The surface this antibody Fv covers on a cell wall-binding protein from Erwiniaceae spans helices, strands and the loops beside them. It mixes hydrophobic side chains with polar and charged ones.

The target sequence is: MKKLRILSAAAIVFALAGCNSEPSETDITQAVQKNIDDANARVQKMAGSAIQTDGFMTKLHSLRKISCDQAGKGAQYNCKVEVDITAPFVGERKSVTQISLVKDNGSWDVVQ

The starting Fv is: VH: QVQLQESGPGLVKPSQTLSLTCSFSGFLNHIGATPTGWIRQPSGKGLEWLAYIGSLGFTGYNPSLKSRLTISKDTSKNQVSLKITSVTAADTAVYFCARDFAGPIEYWGQGTLVTVSS VL: DIQMTQSTSSLSASVGDRVTITCRASQRINGYVAWYQQKPGKAVKLLIYYASNLESGVPSRFSGSGSGTDYTLTISSLQQEDFATYFCQQFYSSVITFGQGTKLEIK

This is the structural model for those sequences.
């Protein structure tokens, strides 16, 4: 907060650190939901209208950001999150996992 | 161009742990949740699904083998690994890495032979 | 687990023949079937998904059909490159299983 409002020699360092280029909890949630929506859309496209697909769909119930660390030199972040999700072959699980994200064209995407 | 490449030990002694690695390339970083998994084929026999791991890190295992299997991923290296503990001759097979487990399995590696022998 | 049975382990056929390979599930599987081609030294190739949909890049001589427990793969006019082993797979349950394979050989 203060380091983002005051420019001094120390504030230059804190301003760079305080530019906050890492994804927010909202950014991570949107990226994860987009990833899920894309996967579900592919399942539905492949199945067409005649095949029920409920068992192959993924649903995000909740996500909480724990931490993010920048991955190397690029715009990629490794984020530790708690997720509650229903997924194919897994069922419903709530657990802590690491998700990699990259910013692309003004939005965040999940990286494999 | 999508590529999958299995790497394994070739030969493993009974009771040891078999470790396999799948490396992939040609996928865009933001291509959706594309599960990666392992399938094996003993010589002259059918295919047996072993495990998969999704982009969000959740795993599924063949229940008949679950106690011996561990699947993991290293996103920084574009790798997925499988460990099979306490191997026997029955674990001798060609092991395939496969990707896009959306029910149908679209991308397969060429396979790597693992022989369990004293 | 759902068993997938390919009752014929091998078939002999000639170029130009119409070939049908069958697969039966131990229970109804609602068309959640895929078909694969395997050649020695080559990656396994997806041919048909959801029982009847042709995968991109697969020749139109391949087709799939069936419902309930009984599913078929058909090659309408067999080509030299079609001699291979063919597997069915169910994905109705979370435990994926495959048929034992049908080897298609030159007569």
């Amino acid at each position: 907060m203060k380091k983002l409002r005051i420019l001094s020699a120390a504030a230059i360092v804190f301003a760079l650190a305080g530019c906050n280029s890492e994804p927010s909890e909202t950014d991570i949630t949107q990226a994860v939901q987009k990833n899920i929506d894309d996967a579900n859309a592919r399942v539905q496209k492949m199945a067409g209208s005649a095949i029920q697909t409920d068992g192959f769909m993924t649903k995000l119930h909740s996500l909480r950001k724990i931490s993010c660390d920048q991955a190397g030199k690029g715009a990629q972040y490794n984020c530790k999150v708690e997720v509650d999700i229903t997924a194919p072959f897994v069922g419903e699980r709530k657990s802590v996992t690491q998700i990699s994200l990259v910013k692309d064209n003004g939005s965040w995407d999940v990286v494999q | 161009q999508v590529q999958l490449q299995e790497s394994g030990p070739g030969l493993v002694k009974p009771s040891q742990t078999l470790s396999l690695t799948c490396s992939f390339s040609g996928f865009l970083n933001h291509i959706g949740a594309t599960p990666t998994g392992w399938i094996r084929q003993p010589s002259g026999k059918g295919l047996e699904w072993l495990a998969y791991i999704g982009s969000l890190g959740f795993t599924g295992y063949n229940p008949s083998l679950k106690s011996r299997l561990t699947i993991s991923k290293d996103t920084s290296k574009n790798q997925v690994s499988l460990k099979i503990t306490s191997v026997t001759a029955a674990d001798t097979a060609v092991y395939f890495c496969a990707r896009d487990f959306a029910g149908p399995i679209e991308y397969w590696g060429q396979g790597t032979l693992v022989t369990v022998s004293s | 687990d759902i068993q997938m049975t390919q009752s014929t382990s091998s078939l002999s056929a000639s170029v130009g023949d119409r070939v049908t390979i069958t697969c039966r599930a131990s229970q109804r599987i609602n068309g959640y079937v895929a078909w694969y081609q395997q050649k020695p030294g080559k990656a396994v190739k997806l041919l048909i998904y959801y029982a009847s949909n042709l995968e991109s890049g697969v020749p139109s001589r391949f087709s799939g059909s069936g419902s309930g427990t009984d599913y078929t793969l058909t090659i309408s006019s067999l080509q030299q490159e079609d001699f291979a082993t063919y597997f069915c797979q169910q994905f109705y349950s979370s435990v994926i299983t495959f048929g034992q394979g049908t080897k298609l050989e030159i007569k």

Every structure and binding outcome here is a prediction, with no measured affinity behind it. Numbering runs sequentially along each chain rather than following an antibody scheme. Each mutant is compared with the parent, the best design so far.

## Heavy-chain F58→R

Can arginine replace this CDR-H2 phenylalanine? Predicted affinity falls sharply. F58 rests against target V83, I85, V90 and R93, while the mutant cannot be placed reliably. A positive charge probably suits neither the hydrophobic patch nor the neighbouring arginine.

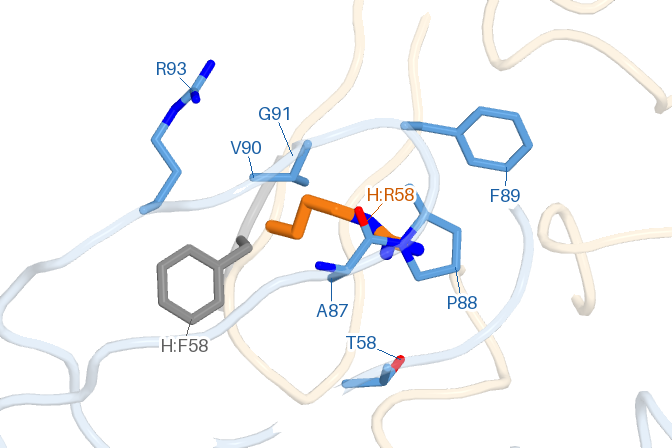
Heavy-chain F58→R is overlaid on the parent's pose near target V90 and R93, with the old side chain gray, the new one orange and target residues blue. Throughout, dashed lines are the polar contacts of just the one model drawn; the text goes by what most predictions agree on, which may be fewer bonds.

## Heavy-chain Y52→M

What does methionine do here? The modelled interaction is essentially unchanged, and the parent stays. M52 keeps tyrosine's contact with target F89 but loses its hydrogen bond to the target P88 backbone, while heavy-chain A33 meets target N35. That bond appears dispensable or compensated.

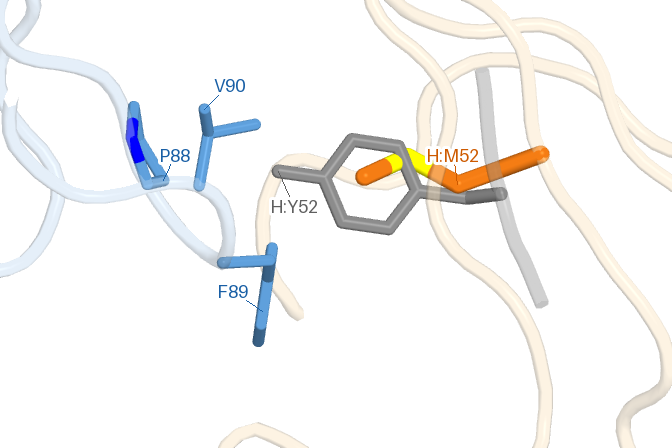
Heavy-chain Y52→M is shown beside target P88, F89 and V90.

## Heavy-chain H30→Y

How does tyrosine fare in CDR-H1? The mutant outperforms in silico and becomes the parent. Histidine only grazes target D104 and D109; in a shifted pose, tyrosine lies against target helix residues D38 and A39.

Heavy-chain N29 gains backbone hydrogen bonds to target N35 and Q112, though CDR-H2 gives up some packing. The larger ring may provide a better seat on the helix.

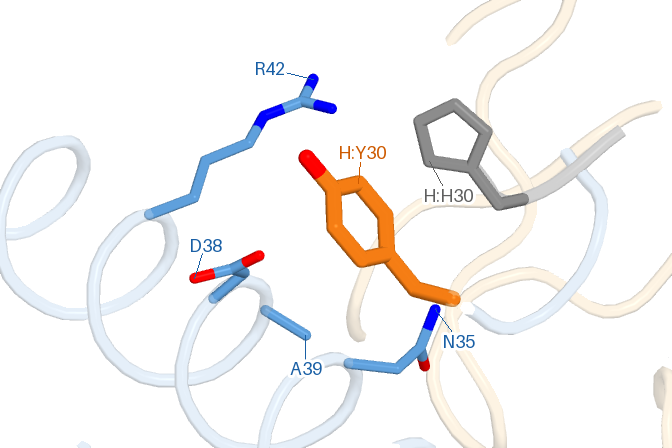
Heavy-chain H30→Y is shown near target D38, A39 and R42, with the old binder overlaid on the new pose.

## Heavy-chain G103→W

What happens with tryptophan in CDR-H3? The substitution is predicted to weaken binding. Glycine skims target F89, whereas tryptophan reaches target V43 and F56. However, heavy-chain F101 loses target V43 and M46, suggesting that the added bulk displaces a useful neighbour.

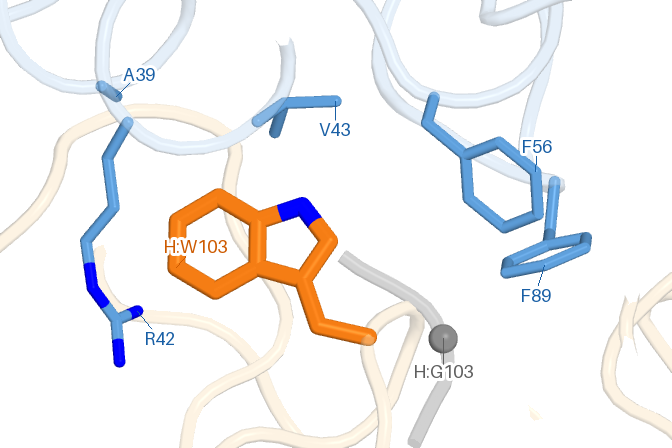
Heavy-chain G103→W is shown with target V43, F56 and F89.

## Heavy-chain L56→F / light-chain Y50→W

What comes of enlarging a side chain on each chain? The modelled interaction gets weaker. Heavy-chain L56 touches target I85 and makes a backbone hydrogen bond to T97. Phenylalanine loses that bond and spreads onto target V32, I36, V83 and I99, while heavy-chain I31 loses target I36.

Light-chain W50 keeps tyrosine's partners. Crowding is plausible, but neither substitution is tested alone.

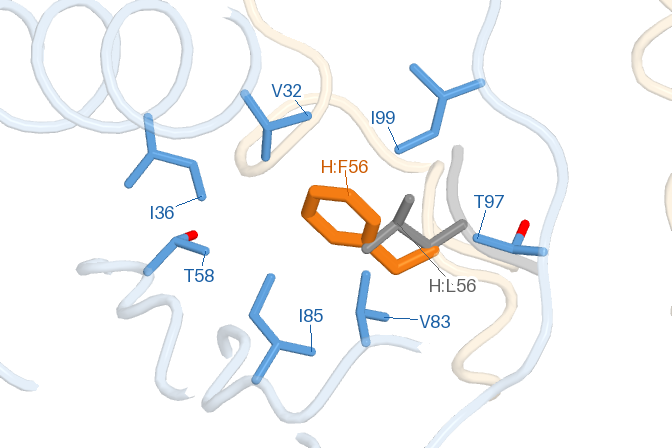
Heavy-chain L56→F is shown among target V32, I36, I85, T97 and I99.

## Heavy-chain F101→Y

Does an added hydroxyl matter? This mutant underperforms in silico. Phenylalanine lies along target A39, R42, V43 and M46, but tyrosine retains only R42 and M46. The polar tip probably fits poorly against this largely nonpolar helical surface.

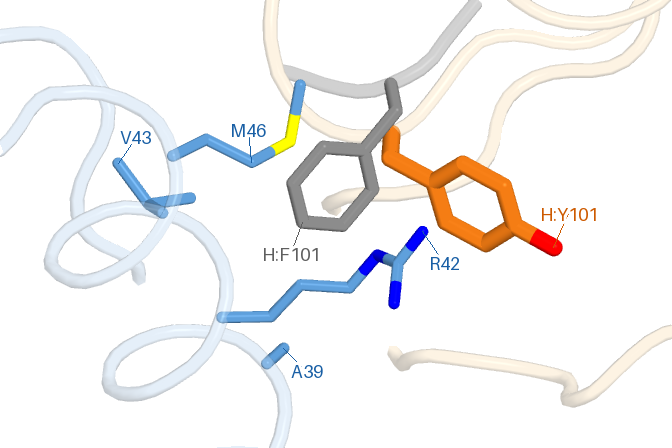
Heavy-chain F101→Y is shown against target A39, R42, V43 and M46.

## Heavy-chain Y30→P

Can CDR-H1 take a proline? The substitution is predicted to destabilize the complex severely. Tyrosine covers target D38 and A39, but with proline no dependable pose emerges. Removing the aromatic ring and constraining the backbone may both contribute.

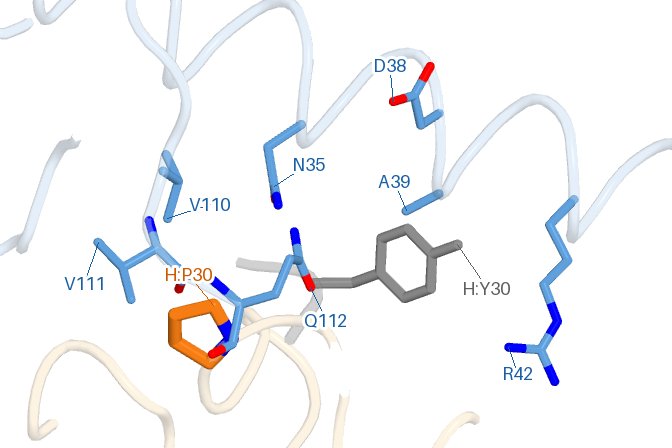
Heavy-chain Y30→P is overlaid on the parent's pose near target N35, D38 and A39.

## Heavy-chain F101→Y / G103→K

How do tyrosine and lysine work together? Predicted affinity falls. Of phenylalanine's helix contacts, Y101 keeps only target R42. Lysine reaches target F56 and F89, where glycine hardly makes contact, but light-chain F91 loses F89. Since F101→Y underperforms alone, lysine evidently fails to rescue it.

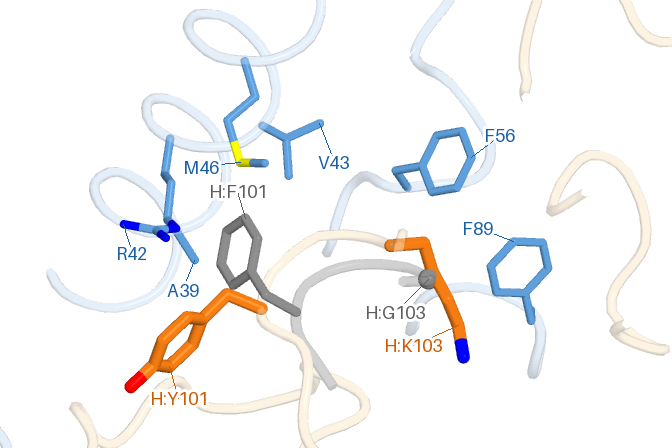
Heavy-chain F101→Y / G103→K is shown with target R42, M46, F56 and F89.

## Heavy-chain G57→S / F101→I

What about serine in CDR-H2 with isoleucine in CDR-H3? The pair is predicted to weaken binding. S57 loses glycine's faint touch on target T97, and I101 holds none of phenylalanine's helix contacts. Hydrophobicity alone may be insufficient at position 101, although serine could share the blame.

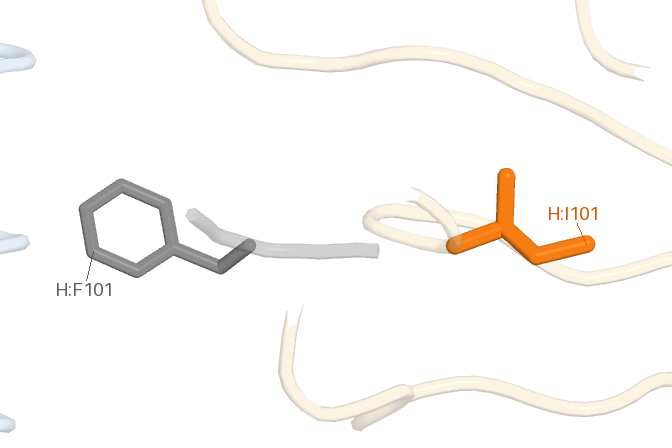
Heavy-chain F101→I is shown with the old binder overlaid on the new pose and no target residue close enough to draw.

## Heavy-chain G32→L

How does leucine compare with this glycine? The modelled interaction gets much weaker. G32 sits just within reach of target T58, A87 and P88, and the mutant has no trustworthy pose. There may be no room for leucine, or the loop may need glycine's flexibility.

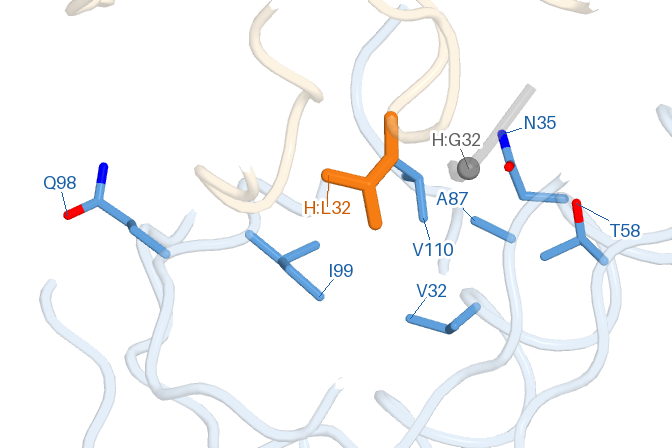
Heavy-chain G32→L is overlaid on the parent's pose near target N35, T58 and A87.

## Heavy-chain N29→D

Does a negative charge change things? Predicted affinity holds about level, so the parent stays. Aspartate preserves the backbone hydrogen bond to target N35 and the packing against Q112, though the bond to Q112 goes. Its similar shape may explain the tolerance.

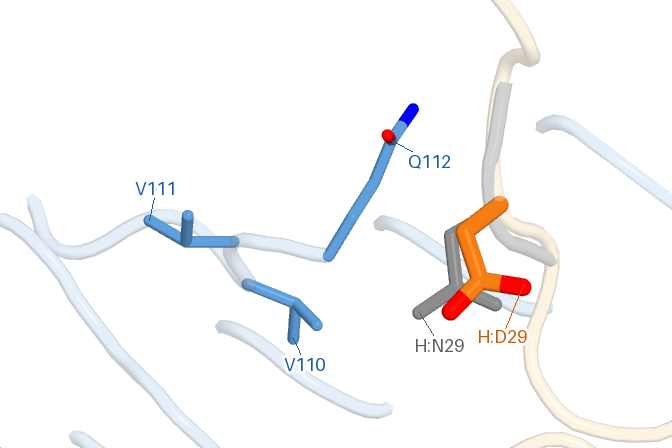
Heavy-chain N29→D is shown beside target V110, V111 and Q112.

## Heavy-chain L28→K / light-chain I96→W

What do lysine in CDR-H1 and tryptophan in CDR-L3 bring? They are predicted to strengthen binding, and both carry forward. Heavy-chain K28 loosens leucine's contact with target Q112. Light-chain W96 reaches target F89, where the parent's isoleucine has no lasting contact, and heavy-chain Y52 gains target V90. Aromatic packing is an appealing explanation, but the substitutions are not separated.

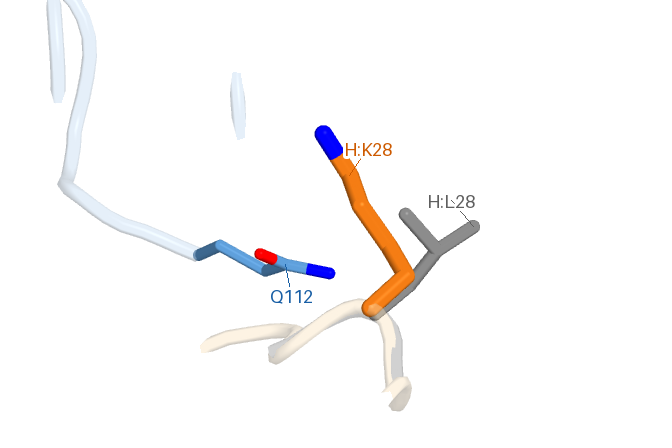
Heavy-chain L28→K is shown next to target Q112.

## Heavy-chain Y30→Q / light-chain Y32→F

Can these two tyrosines be replaced? The mutant underperforms in silico by a wide margin. Heavy-chain Q30 leaves target D38 and A39 and merely brushes N35. Light-chain F32 still meets target I51 and F56 but lacks the hydroxyl that bonds to the Q52 backbone. This pair alone cannot tell us which loss matters.

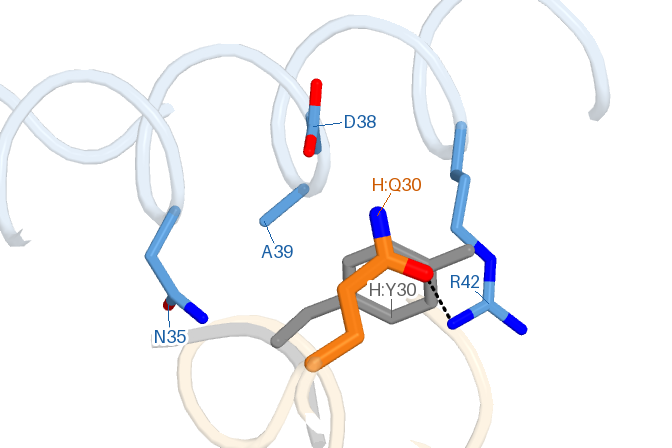
Heavy-chain Y30→Q is shown near target N35, D38 and A39, with the old binder overlaid on the new pose.

## Heavy-chain P104→I

What follows from exchanging this CDR-H3 proline? Predicted affinity rises, making this the parent. Proline has no persistent target contact, and isoleucine only skims target M46, while heavy-chain I31 loses target I36. The contacts do not explain the gain; a less constrained loop might.

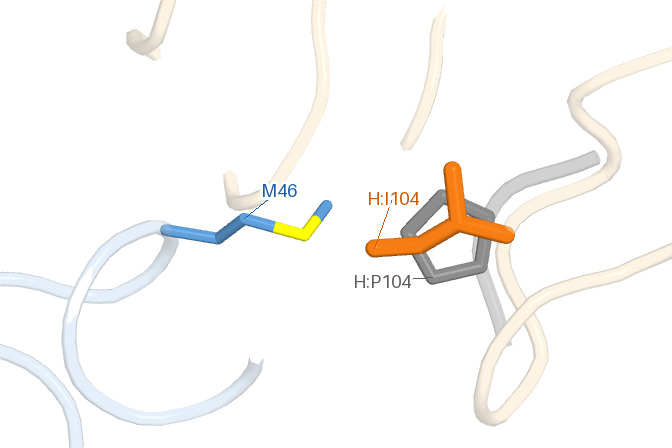
Heavy-chain P104→I is shown beside target M46.

## Light-chain Y32→F

What does this substitution do alone? The modelled interaction stays much the same, and the parent keeps tyrosine. Packing against target I51 and F56 survives without the Q52 hydrogen bond. This points to heavy-chain Y30→Q as the likely cause of the earlier pair's drop, although the parent has since changed.

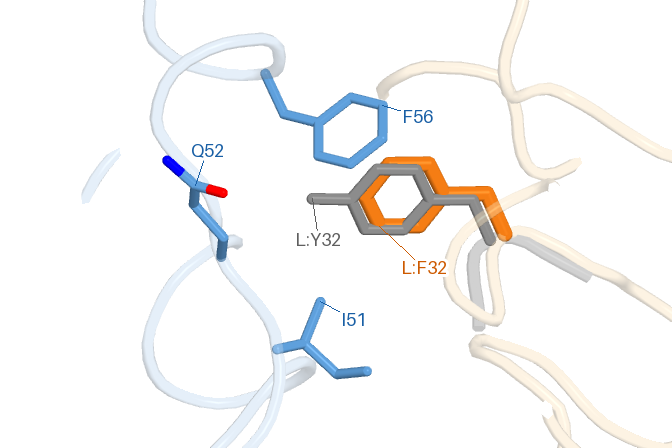
Light-chain Y32→F is shown with target I51, Q52 and F56.

## Heavy-chain T59→I / F101→S

How do isoleucine and serine fare at these sites? They are predicted to destabilize the complex. Position 59 grazes target V90 either way. S101 hydrogen-bonds to target R42 but gives up phenylalanine's broad packing on the helix, probably a poor exchange.

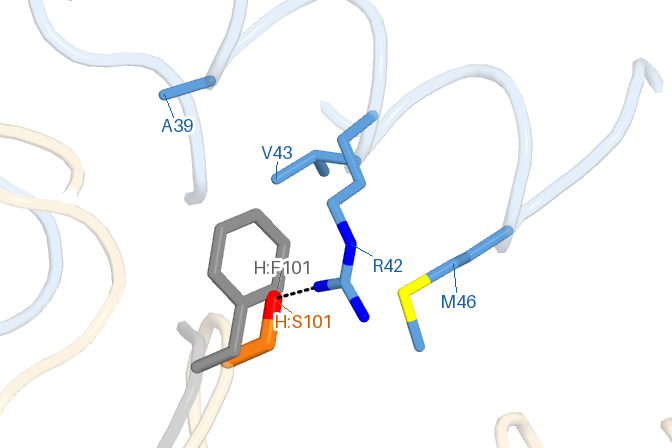
Heavy-chain F101→S is shown against target A39, R42, V43 and M46.

## Heavy-chain P35→N

Does asparagine at the end of CDR-H1 make a difference? The modelled interaction gets stronger, and the substitution is kept. Neither residue consistently touches the target, but heavy-chain I31 regains target I36. The effect is presumably indirect, through loop shape.

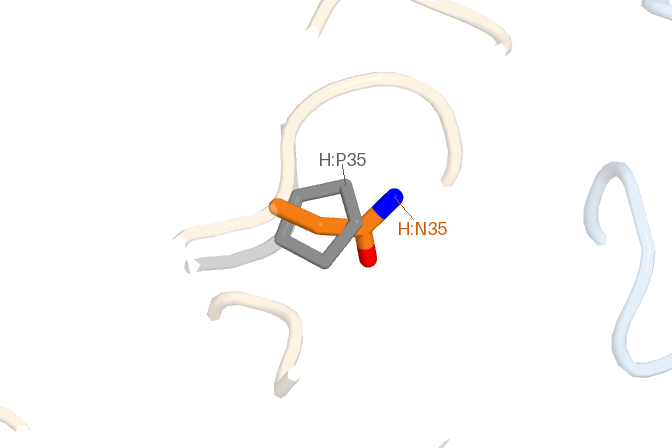
Heavy-chain P35→N is shown with no target residue close enough to draw.

## Heavy-chain Y30→P / light-chain G31→N

What does proline do in this parent, paired with asparagine? Predicted affinity falls. Heavy-chain P30 trades tyrosine's packing on target D38, A39 and R42 for a glancing contact with target N35. Light-chain position 31 only brushes target I51 before and after. The earlier Y30→P result makes proline the likelier cause.

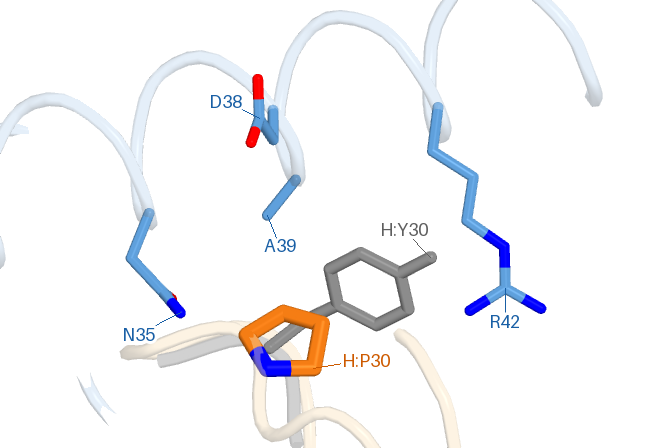
Heavy-chain Y30→P is shown near target N35, D38, A39 and R42.

## What this target wants

The best design carries heavy-chain L28→K / H30→Y / P35→N / P104→I and light-chain I96→W. It far outperforms the start in silico, and its interface is modelled with confidence.

Its sequence is: VH: QVQLQESGPGLVKPSQTLSLTCSFSGFKNYIGATNTGWIRQPSGKGLEWLAYIGSLGFTGYNPSLKSRLTISKDTSKNQVSLKITSVTAADTAVYFCARDFAGIIEYWGQGTLVTVSS VL: DIQMTQSTSSLSASVGDRVTITCRASQRINGYVAWYQQKPGKAVKLLIYYASNLESGVPSRFSGSGSGTDYTLTISSLQQEDFATYFCQQFYSSVWTFGQGTKLEIK

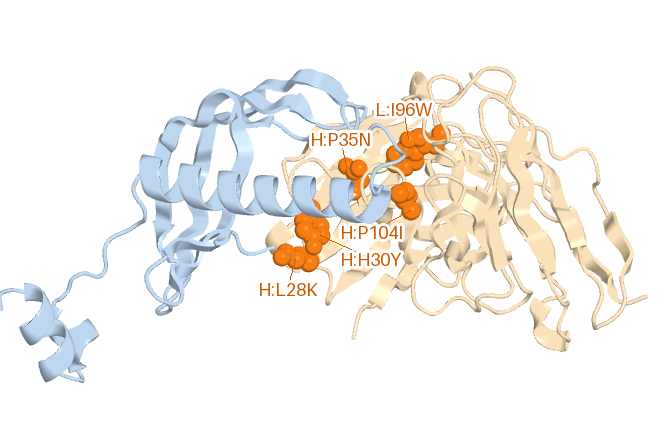
The final complex is shown with the target pale blue, the binder pale orange and side chains that differ from the start as orange spheres.

The predictions favor aromatic rings along the target helix from D38 to M46: tyrosine at heavy-chain 30 and phenylalanine at heavy-chain 101. Beside them, heavy-chain E106 forms a salt bridge with target R42. On the strands around target I85, they favor hydrophobic heavy-chain L56 and F58, with heavy-chain I31 covering nearby target V32 and I36.

Light-chain aromatics cover the target loops, with Y32 and Y50 against target I51 and F56, and F91 and W96 against target F89. The hydrogen bonds from light-chain Y32 and heavy-chain Y52 appear optional.

The predictions also favor asparagine at heavy-chain 35 and isoleucine at 104 over proline, and keeping glycine at heavy-chain 32 and 103. They disfavor arginine at heavy-chain 58, loss of the aromatic ring at heavy-chain 30, and extra bulk that gains contacts at a neighbour's expense.